The target is the BRCT domain of DNA ligase from Dehalococcoides mccartyi.

Target sequence: NKNMPFSGMEFVVTGKLESFSREEAQEKIRSLGGTAKDNVTKATNYLVVGADAGSKLTKARSMGVKELSEREFINMLEQS

Starting nanobody, numbered sequentially along the chain: EVQLVESGGGLVQAGGSLRLSCVASGITLIDDVMAWYRQPPGNERDWVATIGRGITSYADSVKGRFTVSRDNAKNTLYLQMNSLEPEDTATYYCWDFLNGIWGQGTLVTVSS

Every structure and binding outcome here is a computed prediction, and none is measured.

## Candidate 1

Carrying V to L at position 33 and G to R at position 100, the binder is probably stronger than the starting design. In CDR1, the longer L33 keeps valine's contacts with target Y46 and M76 and also reaches F6 and M9. In CDR3, R100 rests against target N75, which glycine only grazed, and adds a salt bridge to E78 and a hydrogen bond to its backbone. Either swap could supply the gain, and both pass into the new parent.

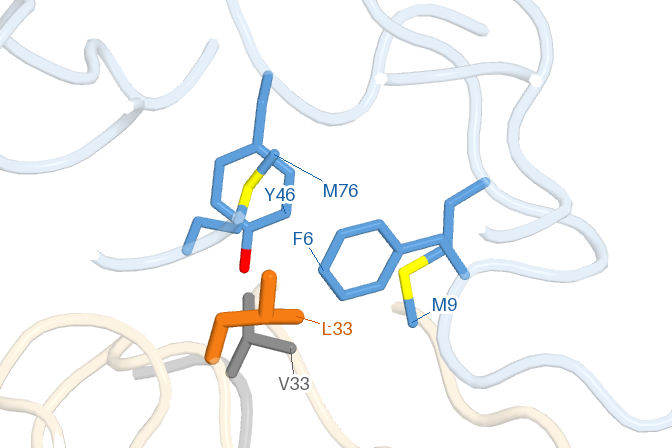
V to L at position 33, with the old side chain gray, the new one orange, and target F6, M9, Y46 and M76 blue. Here and below, any dashes link polar atoms that lie close in one sampled model; some don't hold up in repeat predictions, and the text doesn't count them.

## Candidate 2

With G to D at position 52 and F to L at position 97, interaction is predicted to be strongly disfavoured relative to the parent. No reliable pose emerges. In the parent, CDR2's G52 lies near target M9 and Y46, while CDR3's F97 covers target P5, F6 and M76. A charge beside this nonpolar patch or the loss of the ring could be responsible.

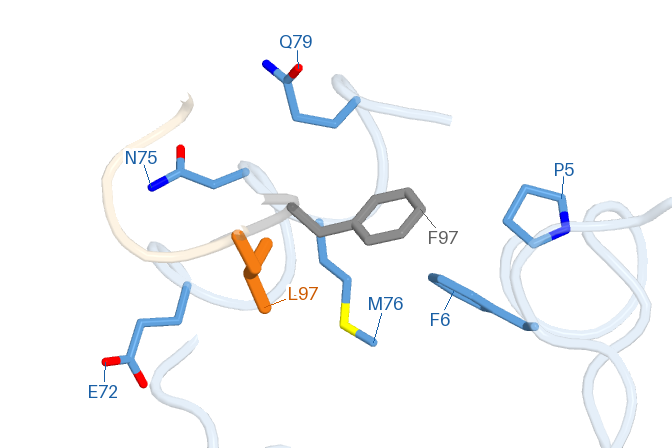
F to L at position 97, with target P5, F6, M76 and Q79.

## Candidate 3

Carrying L to W at position 33, the binder is predicted to bind far worse than the parent. Leucine fits among target F6, M9, Y46 and M76, whereas tryptophan yields no dependable complex. Its double ring is presumably too bulky for this hydrophobic site.

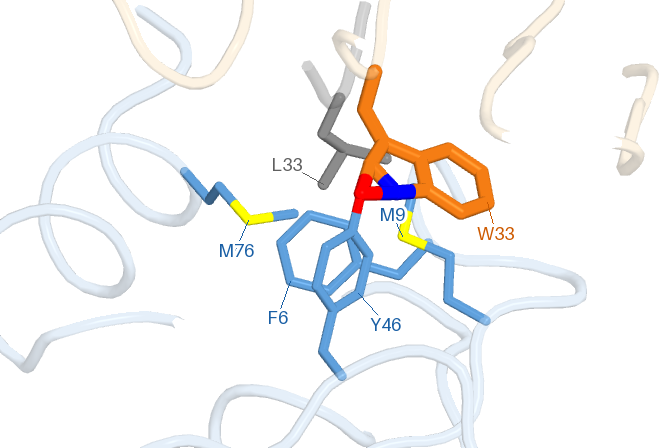
L to W at position 33, with target F6, M9, Y46 and M76.

## Candidate 4

For R to V at position 100, we'd expect binding on par with the parent's. Valine still lies against target N75 but gives up the salt bridge and hydrogen bond to E78, suggesting that these polar links add little net benefit. The parent keeps R100.

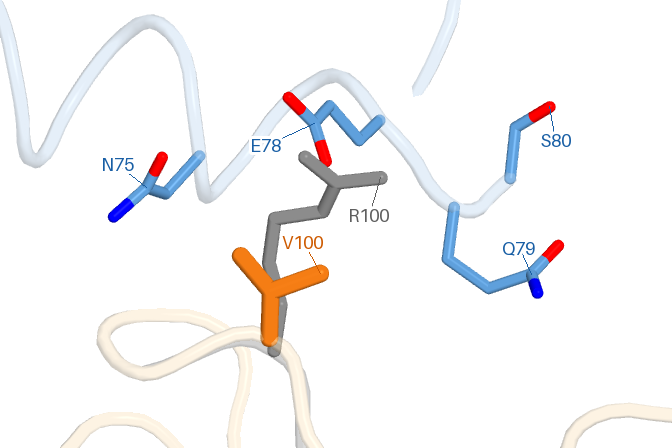
R to V at position 100, with target N75, E78, Q79 and S80.

## Candidate 5

Carrying R to Q at position 53 and L to H at position 98, the binder is probably no different in strength from the parent. CDR2's Q53 loses the hydrogen bonds to target Y46 and G64. CDR3's H98 loses leucine's packing against target L68 and E72 and its backbone bond to N75. New contacts from binder Y37, T50 and S57 may compensate. Neither swap is kept.

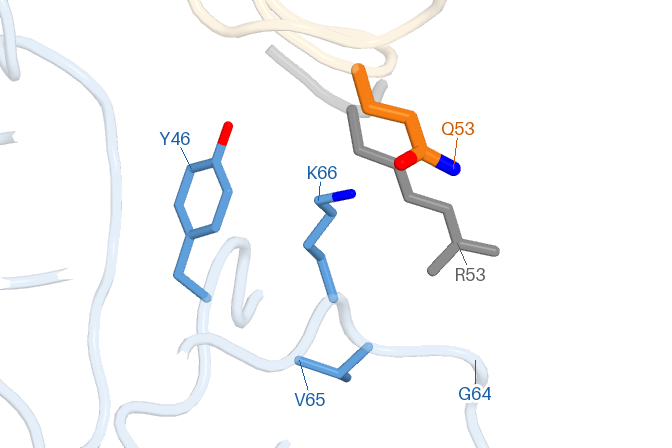
R to Q at position 53, with target Y46, G64, V65 and K66.

## Candidate 6

With T to W at position 50 and R to Q at position 53, predicted binding falls far below the parent's. The binder cannot be placed with confidence. In the parent's CDR2, the small T50 hydrogen-bonds to the backbone of target P5 and touches M9. Since Q53 is tolerated in candidate 5, crowding by tryptophan is the likelier cause.

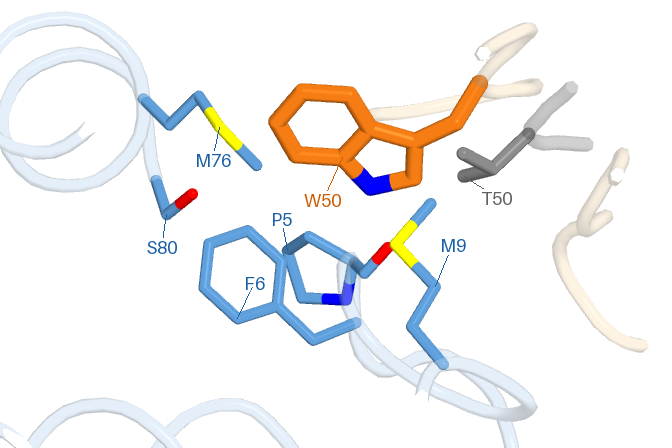
T to W at position 50, with target P5, F6, M9 and M76.

## Candidate 7

Carrying R to M at position 53 and R to Y at position 100, the binder is modelled to bind worse than the parent. M53 trades hydrogen bonds to target Y46 and G64 for contact with K66. Y100 lies against target N75 and E78 without arginine's polar links. Similar losses are tolerated separately in candidates 4 and 5, so the cost may come from combining them or from the new side chains themselves.

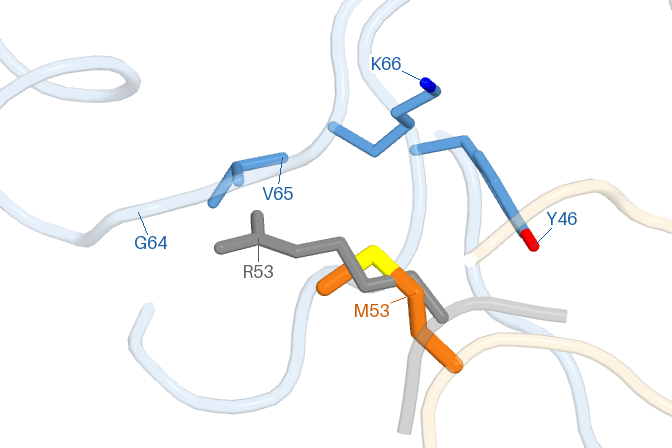
R to M at position 53, with target Y46, G64, V65 and K66.

## Candidate 8

For F to W at position 97 and L to T at position 98, we'd expect much weaker binding than the parent's. No convincing pose remains. The original CDR3 pair spans target P5, F6, M76, L68 and E72. A larger ring beside a shorter, more polar residue may fit that surface poorly, though the two effects cannot be separated.

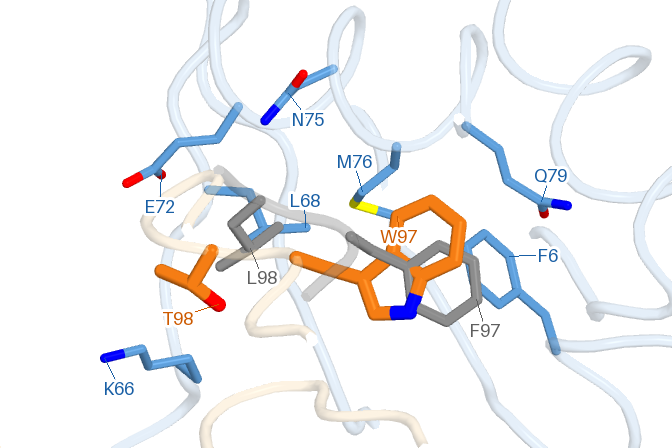
F to W at position 97 and L to T at position 98, with target F6, L68, E72, N75 and M76.

## Candidate 9

Carrying N to R at position 99, the binder is probably stronger than the parent. In CDR3, N99 has no consistent target contact and R99 only brushes target N75, so the contacts do not explain the gain. Longer-range attraction to target E72 and E78 is one possibility. This candidate becomes the parent.

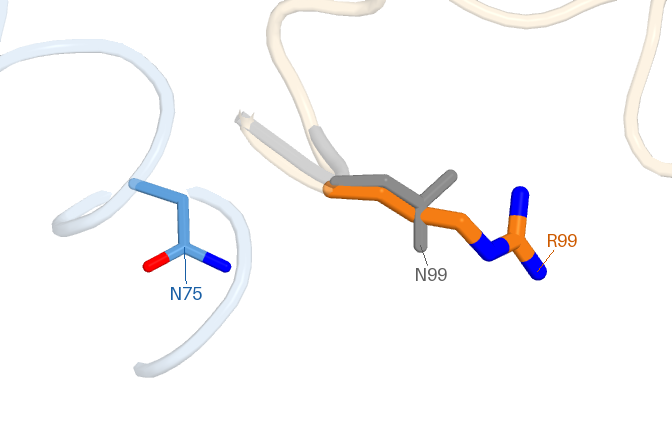
N to R at position 99, with target N75.

## Candidate 10

With L to W at position 33 and T to M at position 50, interaction is expected to be heavily disfavoured relative to the new parent. There is no trustworthy pose. Binder L33 and T50 both touch target M9, so enlarging both may overfill the space, and methionine lacks the hydroxyl that bonds to target P5. W33 alone already produces a large loss in candidate 3.

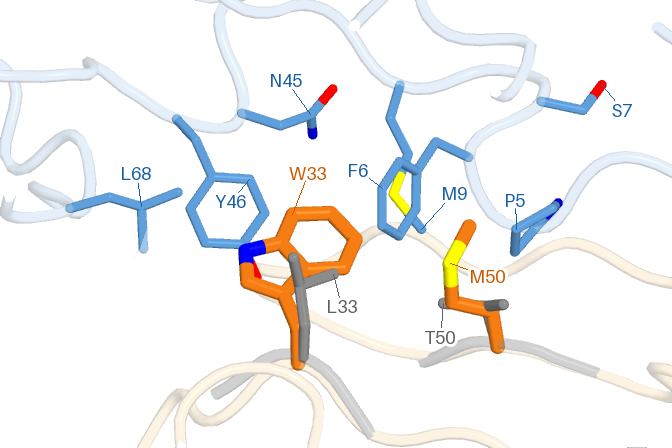
L to W at position 33 and T to M at position 50, laid onto the parent's pose, with target P5, F6, M9 and Y46.

## Candidate 11

Carrying I to L at position 55 and L to R at position 98, the binder is predicted to bind far worse than the parent. CDR2's L55 keeps contact with target M9 and adds G8. R98 gains a salt bridge to target E72, but leaves L68 and brings its positive charge close to K66. That repulsion may outweigh the new pairing. Binder R53 also loses its backbone bond to target Y46.

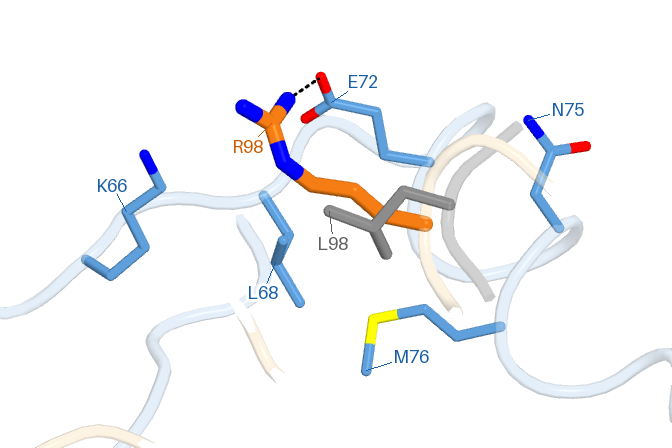
L to R at position 98, with target K66, L68, E72, N75 and M76.

## Candidate 12

For T to V at position 50 and G to Y at position 52, we'd expect binding far weaker than the parent's. The complex has no reliable arrangement. Valine resembles threonine in shape but cannot make its hydrogen bond to target P5, while tyrosine adds a large ring near target M9 and Y46. Either could disrupt the fit of CDR2.

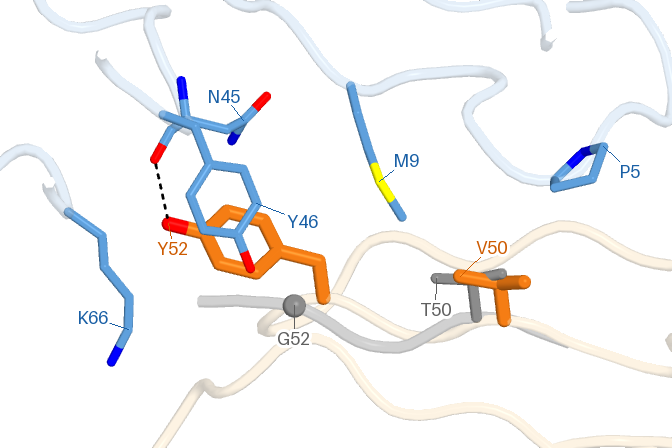
T to V at position 50 and G to Y at position 52, with target P5, M9, N45 and Y46.

## Candidate 13

Carrying G to S at position 52 and L to A at position 98, the binder is probably much weaker than the parent. S52 touches target M9 and hydrogen-bonds to Y46, which loses its bond to the backbone of binder R53. A98 contacts target E72, N75 and M76 but no longer reaches L68. Lost bulk may matter, although candidate 5 gives up L68 packing without a net penalty.

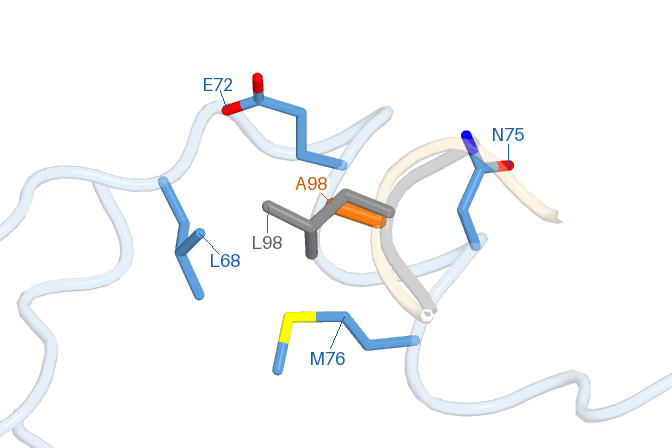
L to A at position 98, with target L68, E72, N75 and M76.

## Candidate 14

With I to T at position 55, interaction is predicted to be essentially unaffected. Threonine sits against target M9 as isoleucine does, so this contact seems not to need a large hydrophobic side chain. The parent retains I55.

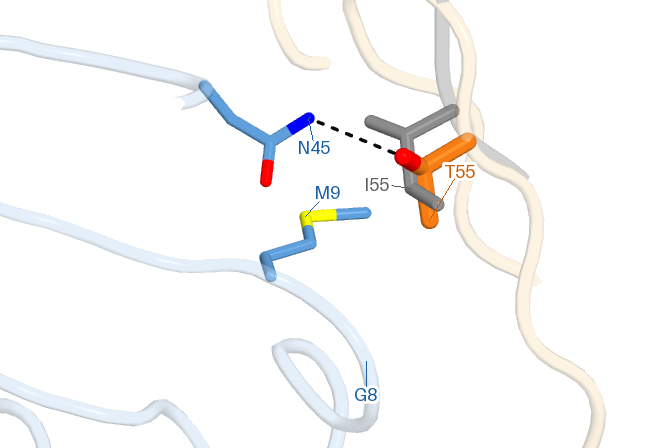
I to T at position 55, with target G8, M9 and N45.

## Candidate 15

Carrying F to H at position 97, the binder is computed to bind worse than the parent. Histidine holds on to target F6 and M76 but loses P5 and Q79. The smaller, more polar ring likely covers this mostly nonpolar patch less well.

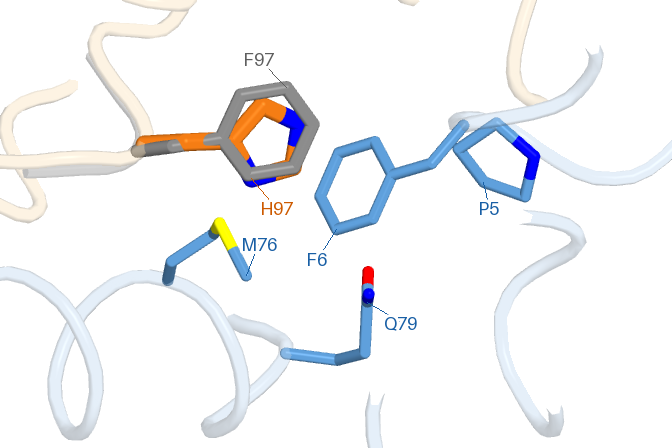
F to H at position 97, with target P5, F6, M76 and Q79.

## Candidate 16

For D to L at position 31 and F to L at position 97, we'd expect weaker binding than the parent's. In CDR1, D31 only skims target Y46, and L31 has no lasting contact. L97 touches target F6 and makes a backbone hydrogen bond with M76, but loses the ring's packing against P5, M76 and Q79. That reduced coverage is the likelier cause, consistent with candidate 15.

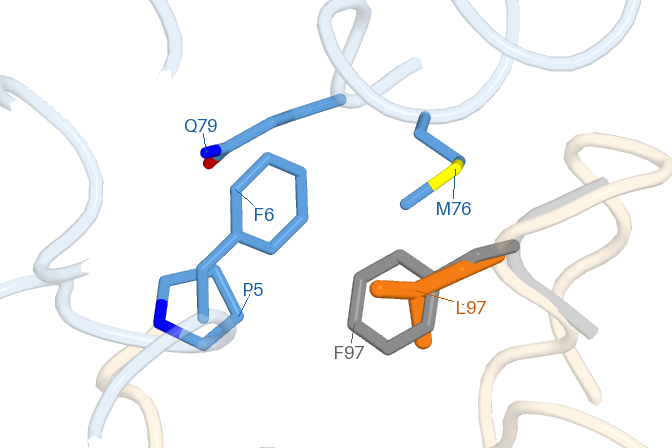
F to L at position 97, with target P5, F6, M76 and Q79.

## Candidate 17

Carrying L to V at position 33, the binder is probably about as strong as the parent. Restoring the starting residue keeps target Y46 and M76 in contact and releases F6 and M9. Leucine's extra reach thus seems dispensable here, hinting that position 100 matters more to the gain in candidate 1. The parent keeps L33.

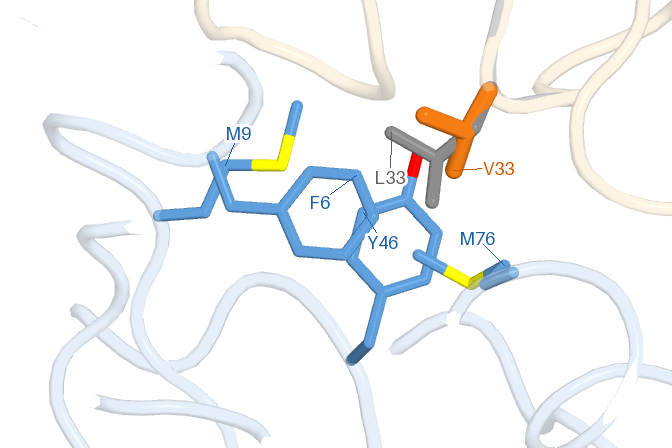
L to V at position 33, with target F6, M9, Y46 and M76.

## Candidate 18

With L to I at position 33 and G to S at position 52, predicted binding stays level with the parent's. I33 retains target M9, Y46 and M76 but not F6. S52 again bonds to target Y46, and binder R53 loses its bonds to target Y46 and G64, perhaps offset by a salt bridge from binder D31 to target K66. Tolerance of serine here points to A98 as the likelier problem in candidate 13. Neither swap is kept.

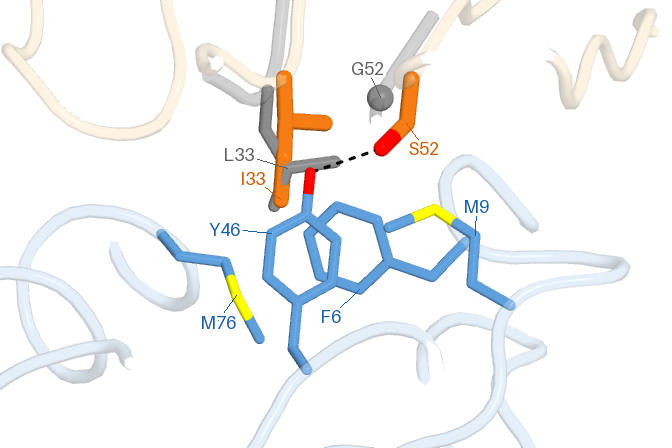
L to I at position 33 and G to S at position 52, with target F6, M9, Y46 and M76.

## What the target wants

The best design is candidate 9, carrying V to L at position 33, N to R at position 99 and G to R at position 100. It is predicted to bind far better than the starting design, with moderate confidence in the modelled interface.

Final sequence: EVQLVESGGGLVQAGGSLRLSCVASGITLIDDLMAWYRQPPGNERDWVATIGRGITSYADSVKGRFTVSRDNAKNTLYLQMNSLEPEDTATYYCWDFLRRIWGQGTLVTVSS

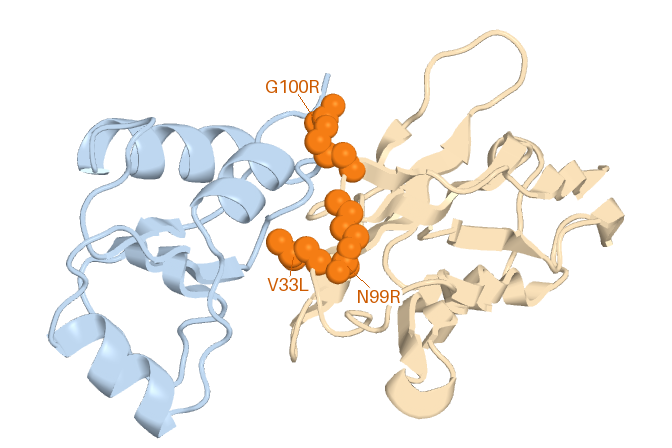
The final complex, with the target pale blue, the binder pale orange and the side chains that differ from the start as orange spheres.

The predictions favour closely fitted hydrophobic cover over target P5, F6, M9, Y46 and M76. At binder position 97, phenylalanine does best among the residues tried. Position 33 suits an aliphatic side chain, whether leucine, valine or isoleucine, and not tryptophan. In CDR2, they favour threonine at 50, bonded to the target backbone, and a small residue at 52, although both positions change only in paired swaps. Framework W47 and D60 hold the target's N-terminal loop and remain untested.

Toward the target's C-terminal helix, the favoured binder residues are leucine at 98, arginine at 99 and a side chain at 100 that reaches target N75, with arginine and valine comparable. Threonine at 55 is tolerated, as is glutamine at 53 together with histidine at 98.

The predictions argue against bulk at 50 or 52, aspartate at 52, and arginine, alanine or threonine at 98, with the caveat that each comes with another swap. Overall, they reward preserving the hydrophobic fit more consistently than adding salt bridges.